# Side-chain substitutions in a minibinder against a dioxygenase ferredoxin

The target is the ferredoxin subunit of the naphthalene 1,2-dioxygenase system, a small iron-sulfur protein that carries electrons.

Target sequence: MTVLNKKQSFIYETKAWRIVMSWIGVCDAEQVQEDFPFSGNVEGKEIGVYLIDGEYYALEDVCPHAYALLSQGFVEDGKVECPLHEAVFDVKTGQCLHGPGGRNLNRYPVRVFENQIQITFVEETVA

The binder is a helical miniprotein of 66 residues.

Starting sequence: QQDREFNELLREVVDLARELGGPIQEAVLDTVRHLRSLRHPHPEYRIKFVRRLGRKVERARRRRAQ

Computed backbone of the complex, before any changes:
Amino acid sequence: MTVLNKKQSFIYETKAWRIVMSWIGVCDAEQVQEDFPFSGNVEGKEIGVYLIDGEYYALEDVCPHAYALLSQGFVEDGKVECPLHEAVFDVKTGQCLHGPGGRNLNRYPVRVFENQIQITFVEETVA
Amino acid sequence: QQDREFNELLREVVDLARELGGPIQEAVLDTVRHLRSLRHPHPEYRIKFVRRLGRKVERARRRRAQ
């Protein structure tokens, strides 16, 4: 009696479905342009979506230093500069590179599905 | 006077973005709205940002022409 085949298939499909079902639509892919990221509120969070060298990146959009939307600043050479106090972050990693002190930016997994930019929220381990 | 210069530069940048239309025009208008809301204490920073925004729009215009 070979039950392993069906049991293994069911387990893998269940995990795959949960990962896929957590994707949240943000905008159409054409709304994200080189040098002109998209800025929007996604389920209560301000999110910026960037196109760098043909790849999409999603970051929290409120500057950790003071309220300003990073996506409304300047994107050059894979970096974004805050339009208020010129803090600079690496778009691919979220790392704060220089400028007024702060923390690194939260990053969100991002994909294109049916011409739509989608992200997943990462649950925090500590509230 | 710096408010006048800022508004004149903004108008020029918005006009250029309208020629491009679409997502770039939308992004520029959002940026303009955000820059106006920030109440930056140093007017020269606002003028600097608008000039940089204008260079981004001009770069996009050149790419489309190619």
């Amino acid at each position: 009696m070979t039950v392993l085949n069906k049991k293994q298939s069911f387990i893998y499909e269940t995990k795959a479905w949960r990962i896929v079902m957590s994707w949240i639509g943000v905008c159409d892919a054409e709304q994200v342009q080189e040098d002109f990221p998209f800025s929007g509120n996604v389920e209560g969070k301000e999110i910026g979506v960037y196109l760098i060298d043909g790849e999409y990146y999603a970051l929290e959009d409120v500057c950790p230093h003071a309220y300003a939307l990073l996506s409304q600043g300047f994107v050059e050479d894979g970096k974004v500069e805050c339009p208020l106090h010129e803090a600079v972050f690496d778009v691919k990693t979220g790392q704060c590179l220089h400028g007024p002190g702060g923390r690194n930016l939260n990053r969100y997994p991002v994909r294109v599905f049916e011409n739509q930019i989608q992200i997943t929220f990462v649950e925090e381990t500590v509230a | 006077q710096q408010d006048r210069e800022f508004n004149e530069l903004l108008r020029e940048v918005v006009d250029l973005a309208r020629e491009l239309g679409g997502p770039i025009q939308e992004a520029v208008l959002d940026t303009v709205r955000h820059l106006r809301s920030l109440r930056h204490p140093h007017p020269e920073y606002r003028i600097k940002f608008v000039r940089r925004l204008g260079r981004k729009v001009e770069r996009a215009r050149r790419r489309r022409a190619q």

The site consists largely of loops and strands. It includes the target's aromatic F36 and F74, a nonpolar patch formed by A68, L69, P83 and L84, the amides Q33 and Q72, and acidic residues such as D35, E76, E81 and E86. The binder meets this surface with its second and third helices and the loop between them.

All structures and outcomes here are computed, and none is measured in an assay. Each variant is made from the best design so far, called the template, and compared with it.

## I24V

The predicted consequence of I24V for complex formation is a loss. In the binder's second helix, I24 lies against the target's Q33 and F36. Valine, one carbon shorter, keeps F36 but no longer reaches Q33, which may explain the decline. The starting design remains the template.

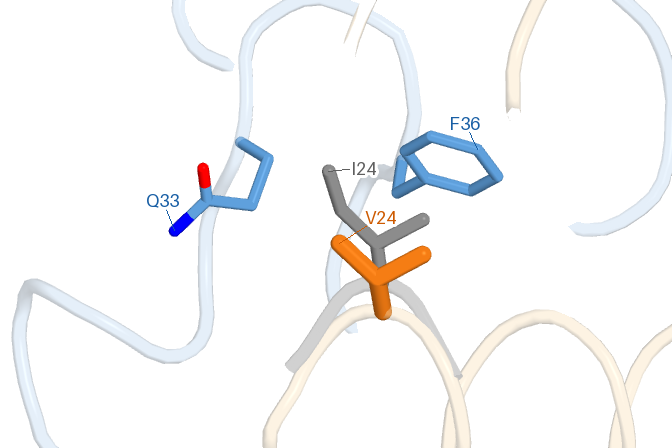
I24V beside Q33 and F36, with the old side chain in gray, the new one in orange and target residues in blue. In every panel, a dashed line is a polar contact in that particular model; the description keeps to bonds found in a majority of the models.

## L38V

The expected effect of L38V is that binding gets stronger. Near the end of the binder's second helix, leucine touches the target's A68 and P83, whereas valine touches only P83. Elsewhere, the binder's H40 comes against the target's E86, and its R59 forms a salt bridge with the target's E76. The smaller side chain may let the binder settle into a better position. L38V enters the template.

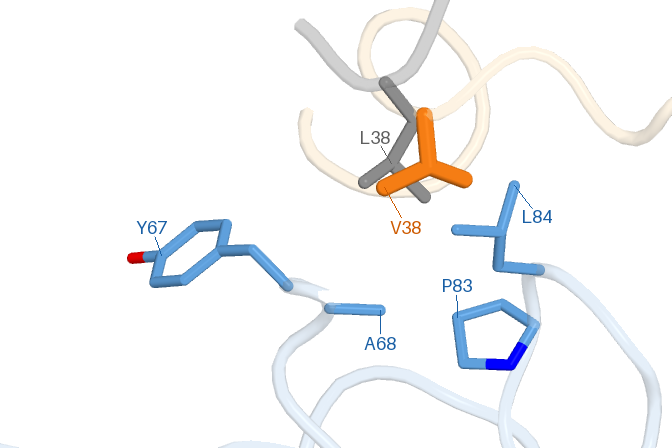
L38V with the target's Y67, A68, P83 and L84.

## I24N+A60P+R63V

Modelled engagement of the target falls sharply with I24N+A60P+R63V. In the template, I24 and the third-helix residue A60 both contact the target's F36, while R63 only grazes the target's E34. The variant has no reliable bound structure. Asparagine is a polar partner for an aromatic ring, and proline tends to disrupt helices, but no single substitution can be blamed. The template is unchanged.

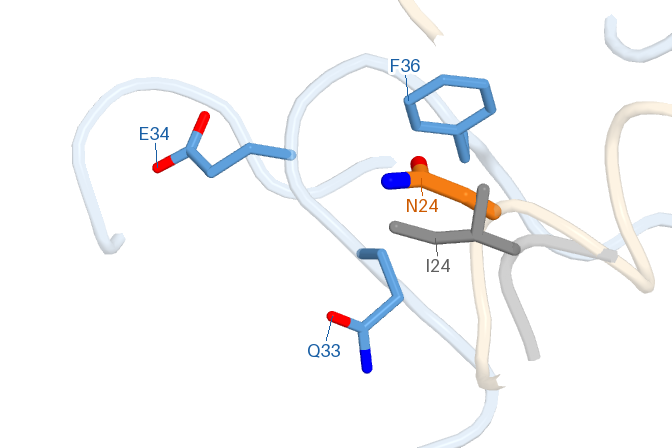
I24N near the target's Q33, E34 and F36, with the variant superimposed on the template's pose.

## V28W

For V28W, the prediction is that binding is far down. The binder's V28, in the second helix, rests against the target's F36, and with tryptophan there the complex cannot be modelled with confidence. The bulky indole probably overfills a space that suits a compact nonpolar group. Valine stays.

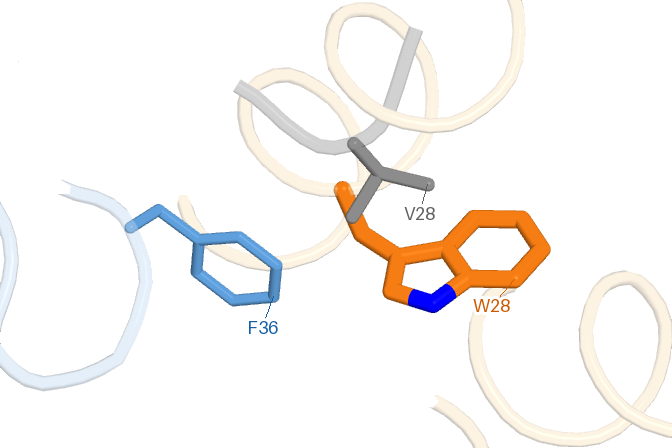
V28W and the target's F36.

## I24V on the L38V template

The computed outcome of I24V in this background is a large loss of binding. Valine again keeps the target's F36 and gives up Q33. The binder's R63 gains a salt bridge to the target's D35, but the binder's H40, P41 and K56 lose contacts with E86, H85 and the backbone of V75, respectively. A small deletion thus seems to shift distant parts of the interface. I24 is retained.

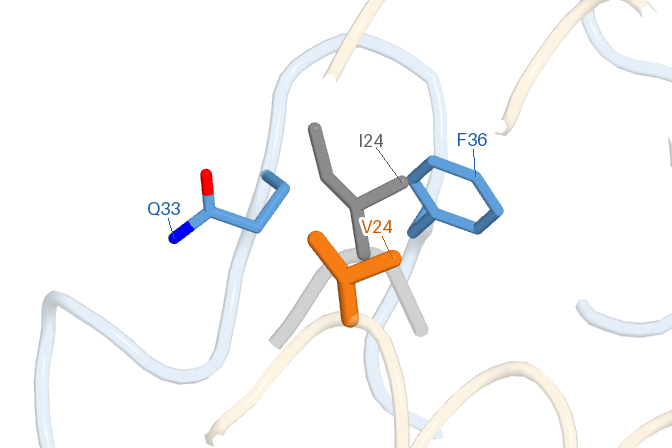
I24V with the target's Q33 and F36.

## I24H+P41I+Y45W

Complex formation is predicted to suffer greatly from I24H+P41I+Y45W. Besides replacing I24, this variant alters the binder's loop residue P41, which lies on the target's L84 and H85, and third-helix Y45, which hydrogen-bonds to the target's E81 and touches P83 and E86. No dependable pose emerges. Lost loop rigidity, the missing tyrosine hydroxyl and a polar ring at position 24 could each contribute. None is carried forward.

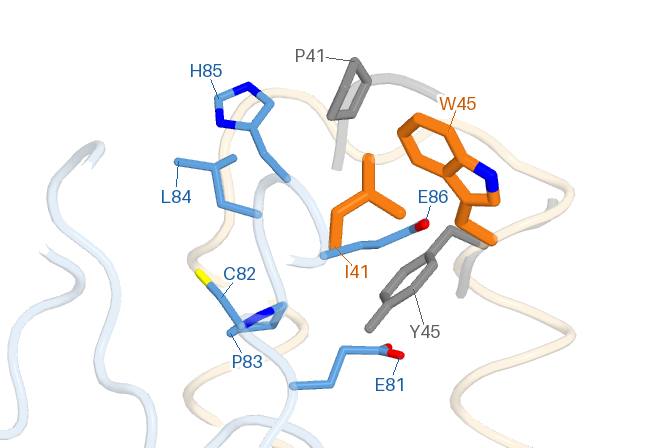
Y45W and P41I beside the target's E81 to E86, with the variant overlaid on the template's pose.

## H34R

With H34R, binding is expected to get much weaker. The binder's H34, in the second helix, fits against the target's A68, L69 and Q72 and hydrogen-bonds to the L69 backbone. Arginine keeps only the Q72 contact, and the binder's H40 loses its hydrogen bond to the target's E86. A long, charged side chain appears poorly suited to this uncharged spot. The template keeps histidine.

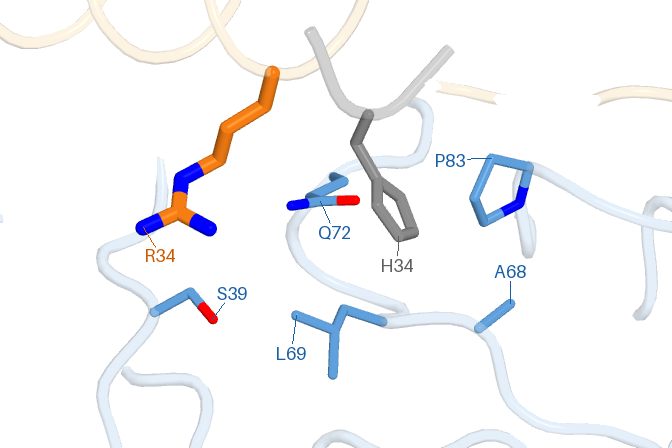
H34R among the target's S39, A68, L69, Q72 and P83.

## N7Q+I24V+H34Q

Predicted engagement by the N7Q+I24V+H34Q variant drops steeply. The binder's N7, in the first helix, has no stable contact with the target, whereas I24 and H34 both belong to the interface. No trustworthy complex is obtained, so the new contacts are unknown. I24V is already unfavorable alone, and this result therefore says little about either glutamine. The template stands.

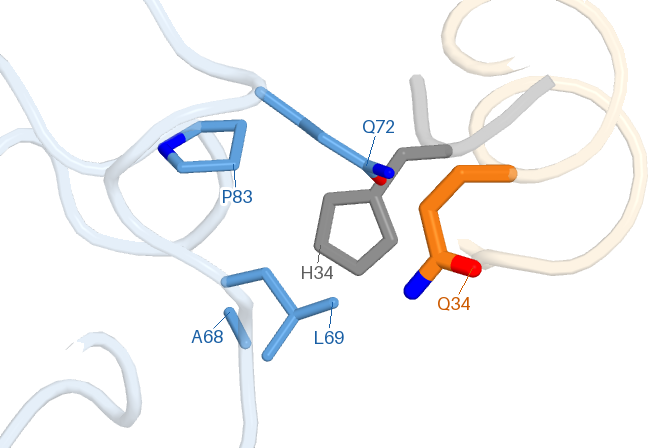
H34Q with the target's A68, L69, Q72 and P83.

## A17I+H34Y+R64A

The computed call for A17I+H34Y+R64A is that binding is far down. Binder positions 17 and 64 make no lasting target contact before or after. Tyrosine at 34 preserves the histidine's contacts and adds the target's P83, while the binder's H40 loses hold of the target's E86. With gains and losses both present, the contacts do not explain so large a decline, and an effect on the binder's own fold remains possible. The variant is set aside.

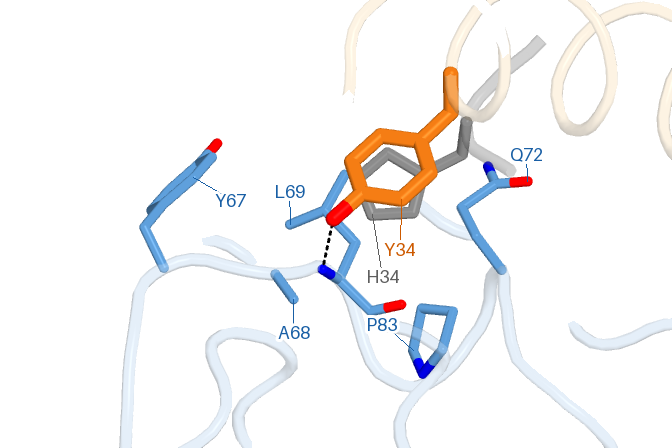
H34Y surrounded by the target's Y67, A68, L69, Q72 and P83.

## H34Q

The predicted outcome of H34Q alone is a gain in binding. Glutamine keeps the contacts with the target's A68, L69 and Q72 and the hydrogen bond to the L69 backbone, and it adds a hydrogen bond to the Q72 backbone. The binder's D30 and T31 also settle against Q72. A neutral, flexible amide can both donate and accept hydrogen bonds, which probably suits this exposed stretch of backbone. H34Q joins L38V in the template.

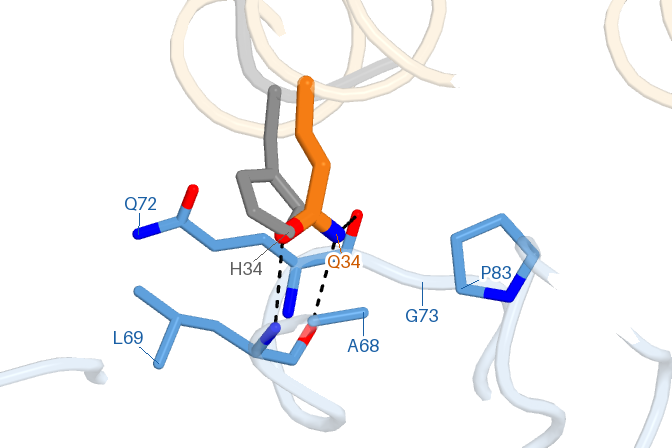
H34Q with the target's A68, L69, Q72, G73 and P83.

## I24V on the H34Q+L38V template

Here the modelled consequence of I24V is a large loss in complex formation. The contact with the target's Q33 disappears once more, and the binder's V28, D30 and Q34 lose touch with F36, Q72 and A68, respectively. New salt bridges from the binder's K48 and R63 to the target's E86 and D35 do not make up for this. The same direction of change in different backgrounds suggests that isoleucine's extra reach matters, and it stays.

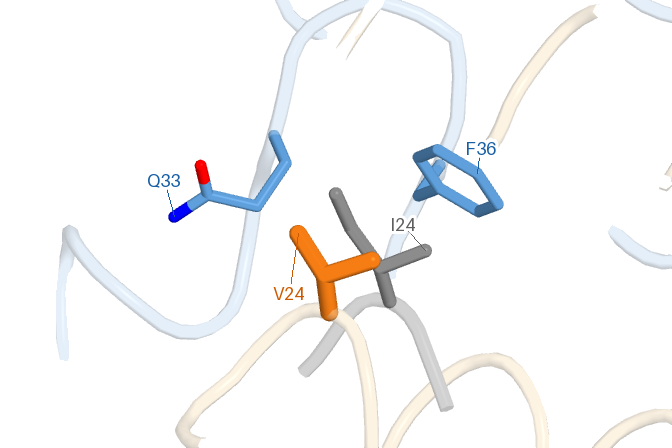
I24V next to the target's Q33 and F36.

## A27G

The expected effect of A27G is much weaker binding. The methyl group of the binder's A27, in the second helix, touches the target's F36, and glycine offers no steady contact in its place. The binder's V38 and H40 also lose packing against the target's P83 and E86. Removing the side chain probably leaves a gap beside the ring and may loosen the helix. The substitution is rejected.

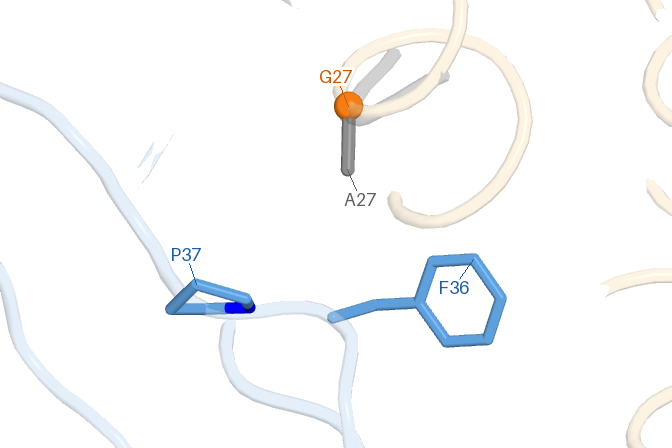
A27G beside the target's F36 and P37.

## A27S+D30G+S37A

Modelled engagement of the target intensifies with A27S+D30G+S37A. All lie in the binder's second helix. Serine at 27 preserves the contact with the target's F36, glycine at 30 nearly abandons Q72, and position 37 has no steady target contact either way. The binder's P23 gains a contact with the target's Q33. Alanine at 37 may stabilize the helix, but this variant cannot apportion the credit. All three substitutions enter the template.

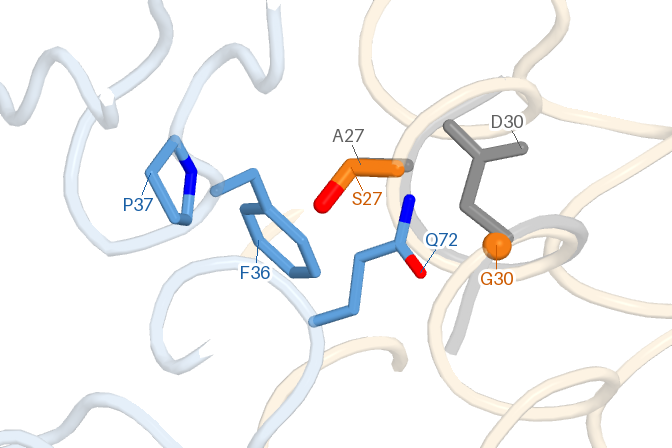
A27S and D30G with the target's F36, P37 and Q72.

## K56G

For K56G, predicted binding is down. From the binder's third helix, K56 lies along the target's D35, F36 and F74 and hydrogen-bonds to the backbones of D35 and V75. Glycine keeps only a faint contact with F36. Lysine seems useful along its whole length, with its hydrocarbon stem covering the rings and its amino group reaching the backbone. K56 is kept.

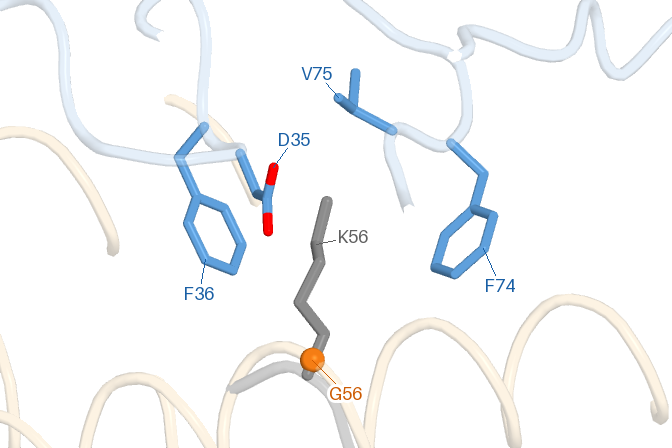
K56G with the target's D35, F36, F74 and V75.

## G30D

The computed outcome of G30D is no real change in binding. Restoring aspartate to the binder recovers packing against the target's Q72, while the binder's P23 loses the target's Q33. The earlier gain therefore probably owes more to A27S, S37A or both than to D30G. The template keeps glycine.

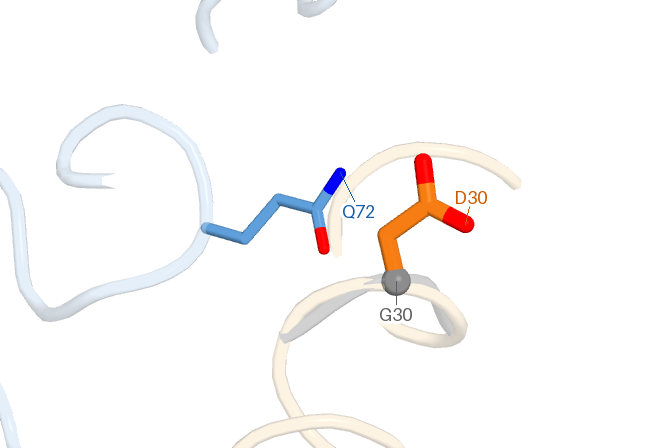
G30D and the target's Q72.

## Y45L+F49N+R59N

The predicted consequence of Y45L+F49N+R59N is a large loss in complex formation. All lie in the binder's third helix. Leucine at 45 gives up the hydrogen bond to the target's E81 and the packing on E81 and P83, and only brushes E86. Asparagine at 49 keeps the target's F74 but loses G73, and asparagine at 59 loses the salt bridge to E76. Any of these losses could matter, and their shares are unresolved. The template is unchanged.

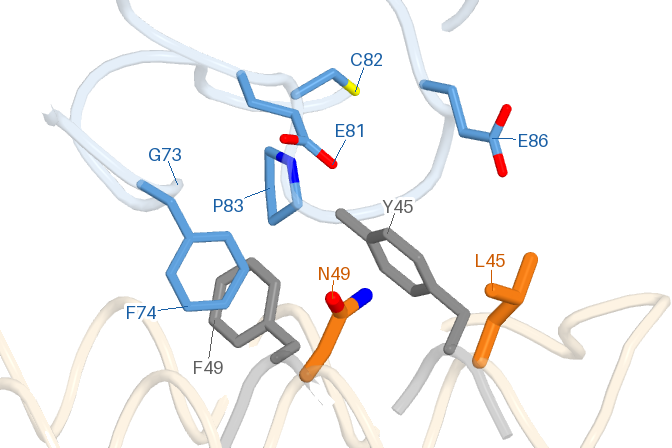
Y45L and F49N with the target's G73, F74, E81, C82, P83 and E86.

## L53W

With L53W, binding is expected to get far weaker. The binder's L53, in the third helix, makes only marginal contact with the target's F74. Tryptophan packs against that ring, but the binder's Q34 loses both its packing and its backbone hydrogen bond with the target's Q72, and P23 loses Q33. The added bulk may displace the second helix, at a cost greater than the local gain. Leucine remains.

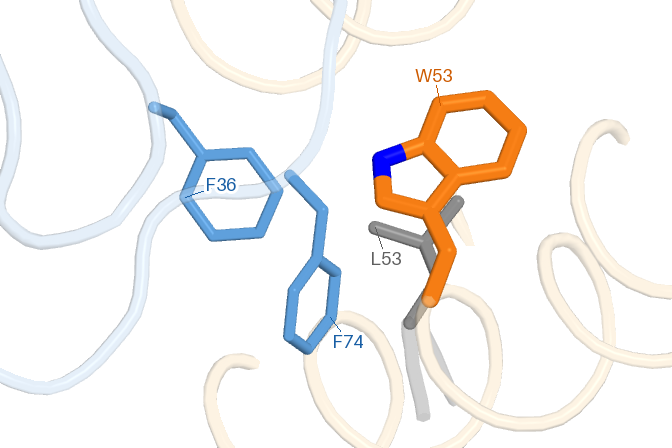
L53W near the target's F36 and F74.

## G30V

Predicted engagement by the G30V variant wanes sharply. Valine packs against the target's Q72, but the binder's V38 and Y45 lose packing on P83 and E81, and its H40 loses the hydrogen bond to E86. Since aspartate also touches Q72 without a penalty, merely filling this space is unlikely to be the problem. Valine's branched, nonpolar shape may fit poorly beside the target's amide. Glycine is retained.

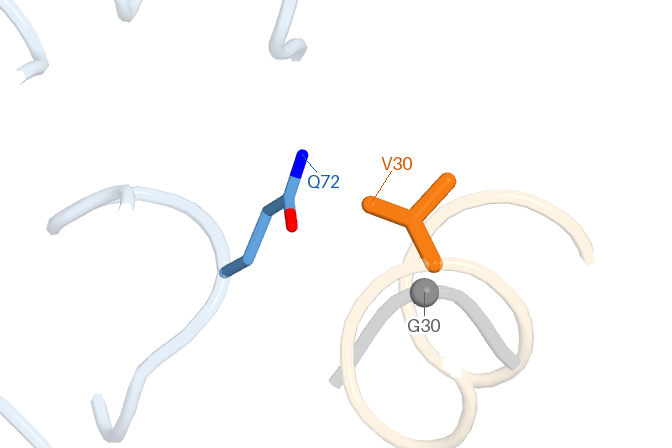
G30V beside the target's Q72.

## The final design and the preferences of the site

The best design carries A27S+D30G+H34Q+S37A+L38V. Its interface is modelled with confidence, and it is predicted to bind far better than the starting design.

Final sequence: QQDREFNELLREVVDLARELGGPIQESVLGTVRQLRAVRHPHPEYRIKFVRRLGRKVERARRRRAQ

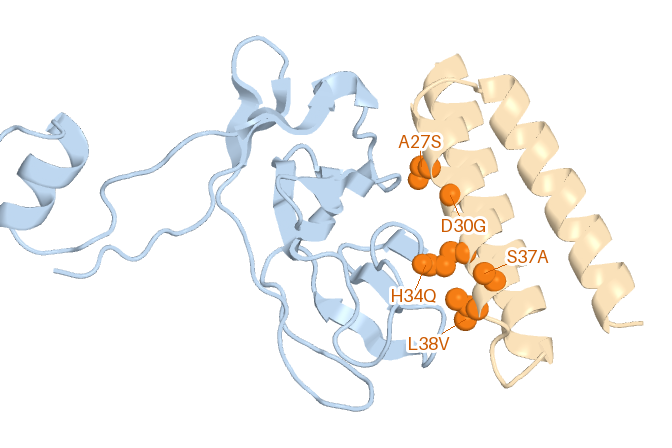
The whole final complex, with the target in pale blue, the binder in pale orange and side chains that differ from the start as orange spheres.

The predictions favor a close fit around the target's F36, supplied by the binder's I24, S27, V28, V57 and A60. Position 24 does best with isoleucine, which also reaches the target's Q33. Position 27 needs a small side chain, alanine or serine, and position 28 prefers compact valine to tryptophan.

Near the target's L69, Q72 and P83, the predictions favor glutamine at binder position 34, for its hydrogen bonds to the backbone, and valine over leucine at 38. Position 30 accepts glycine or aspartate.

On the binder's third helix, they favor the long lysine at 56. The aromatic Y45 and F49 and the acid-pairing R59 are worth keeping, although they are tested only in combination. The binder's H40 and R52, paired with the target's E86 and E81, support the modelled interface but are never varied.

The changes to avoid, according to the predictions, are valine at 24 or 30, glycine at 27 or 56, arginine at 34, and tryptophan at 28 or 53. A new local contact or salt bridge is not enough when the rest of the binder loses its fit.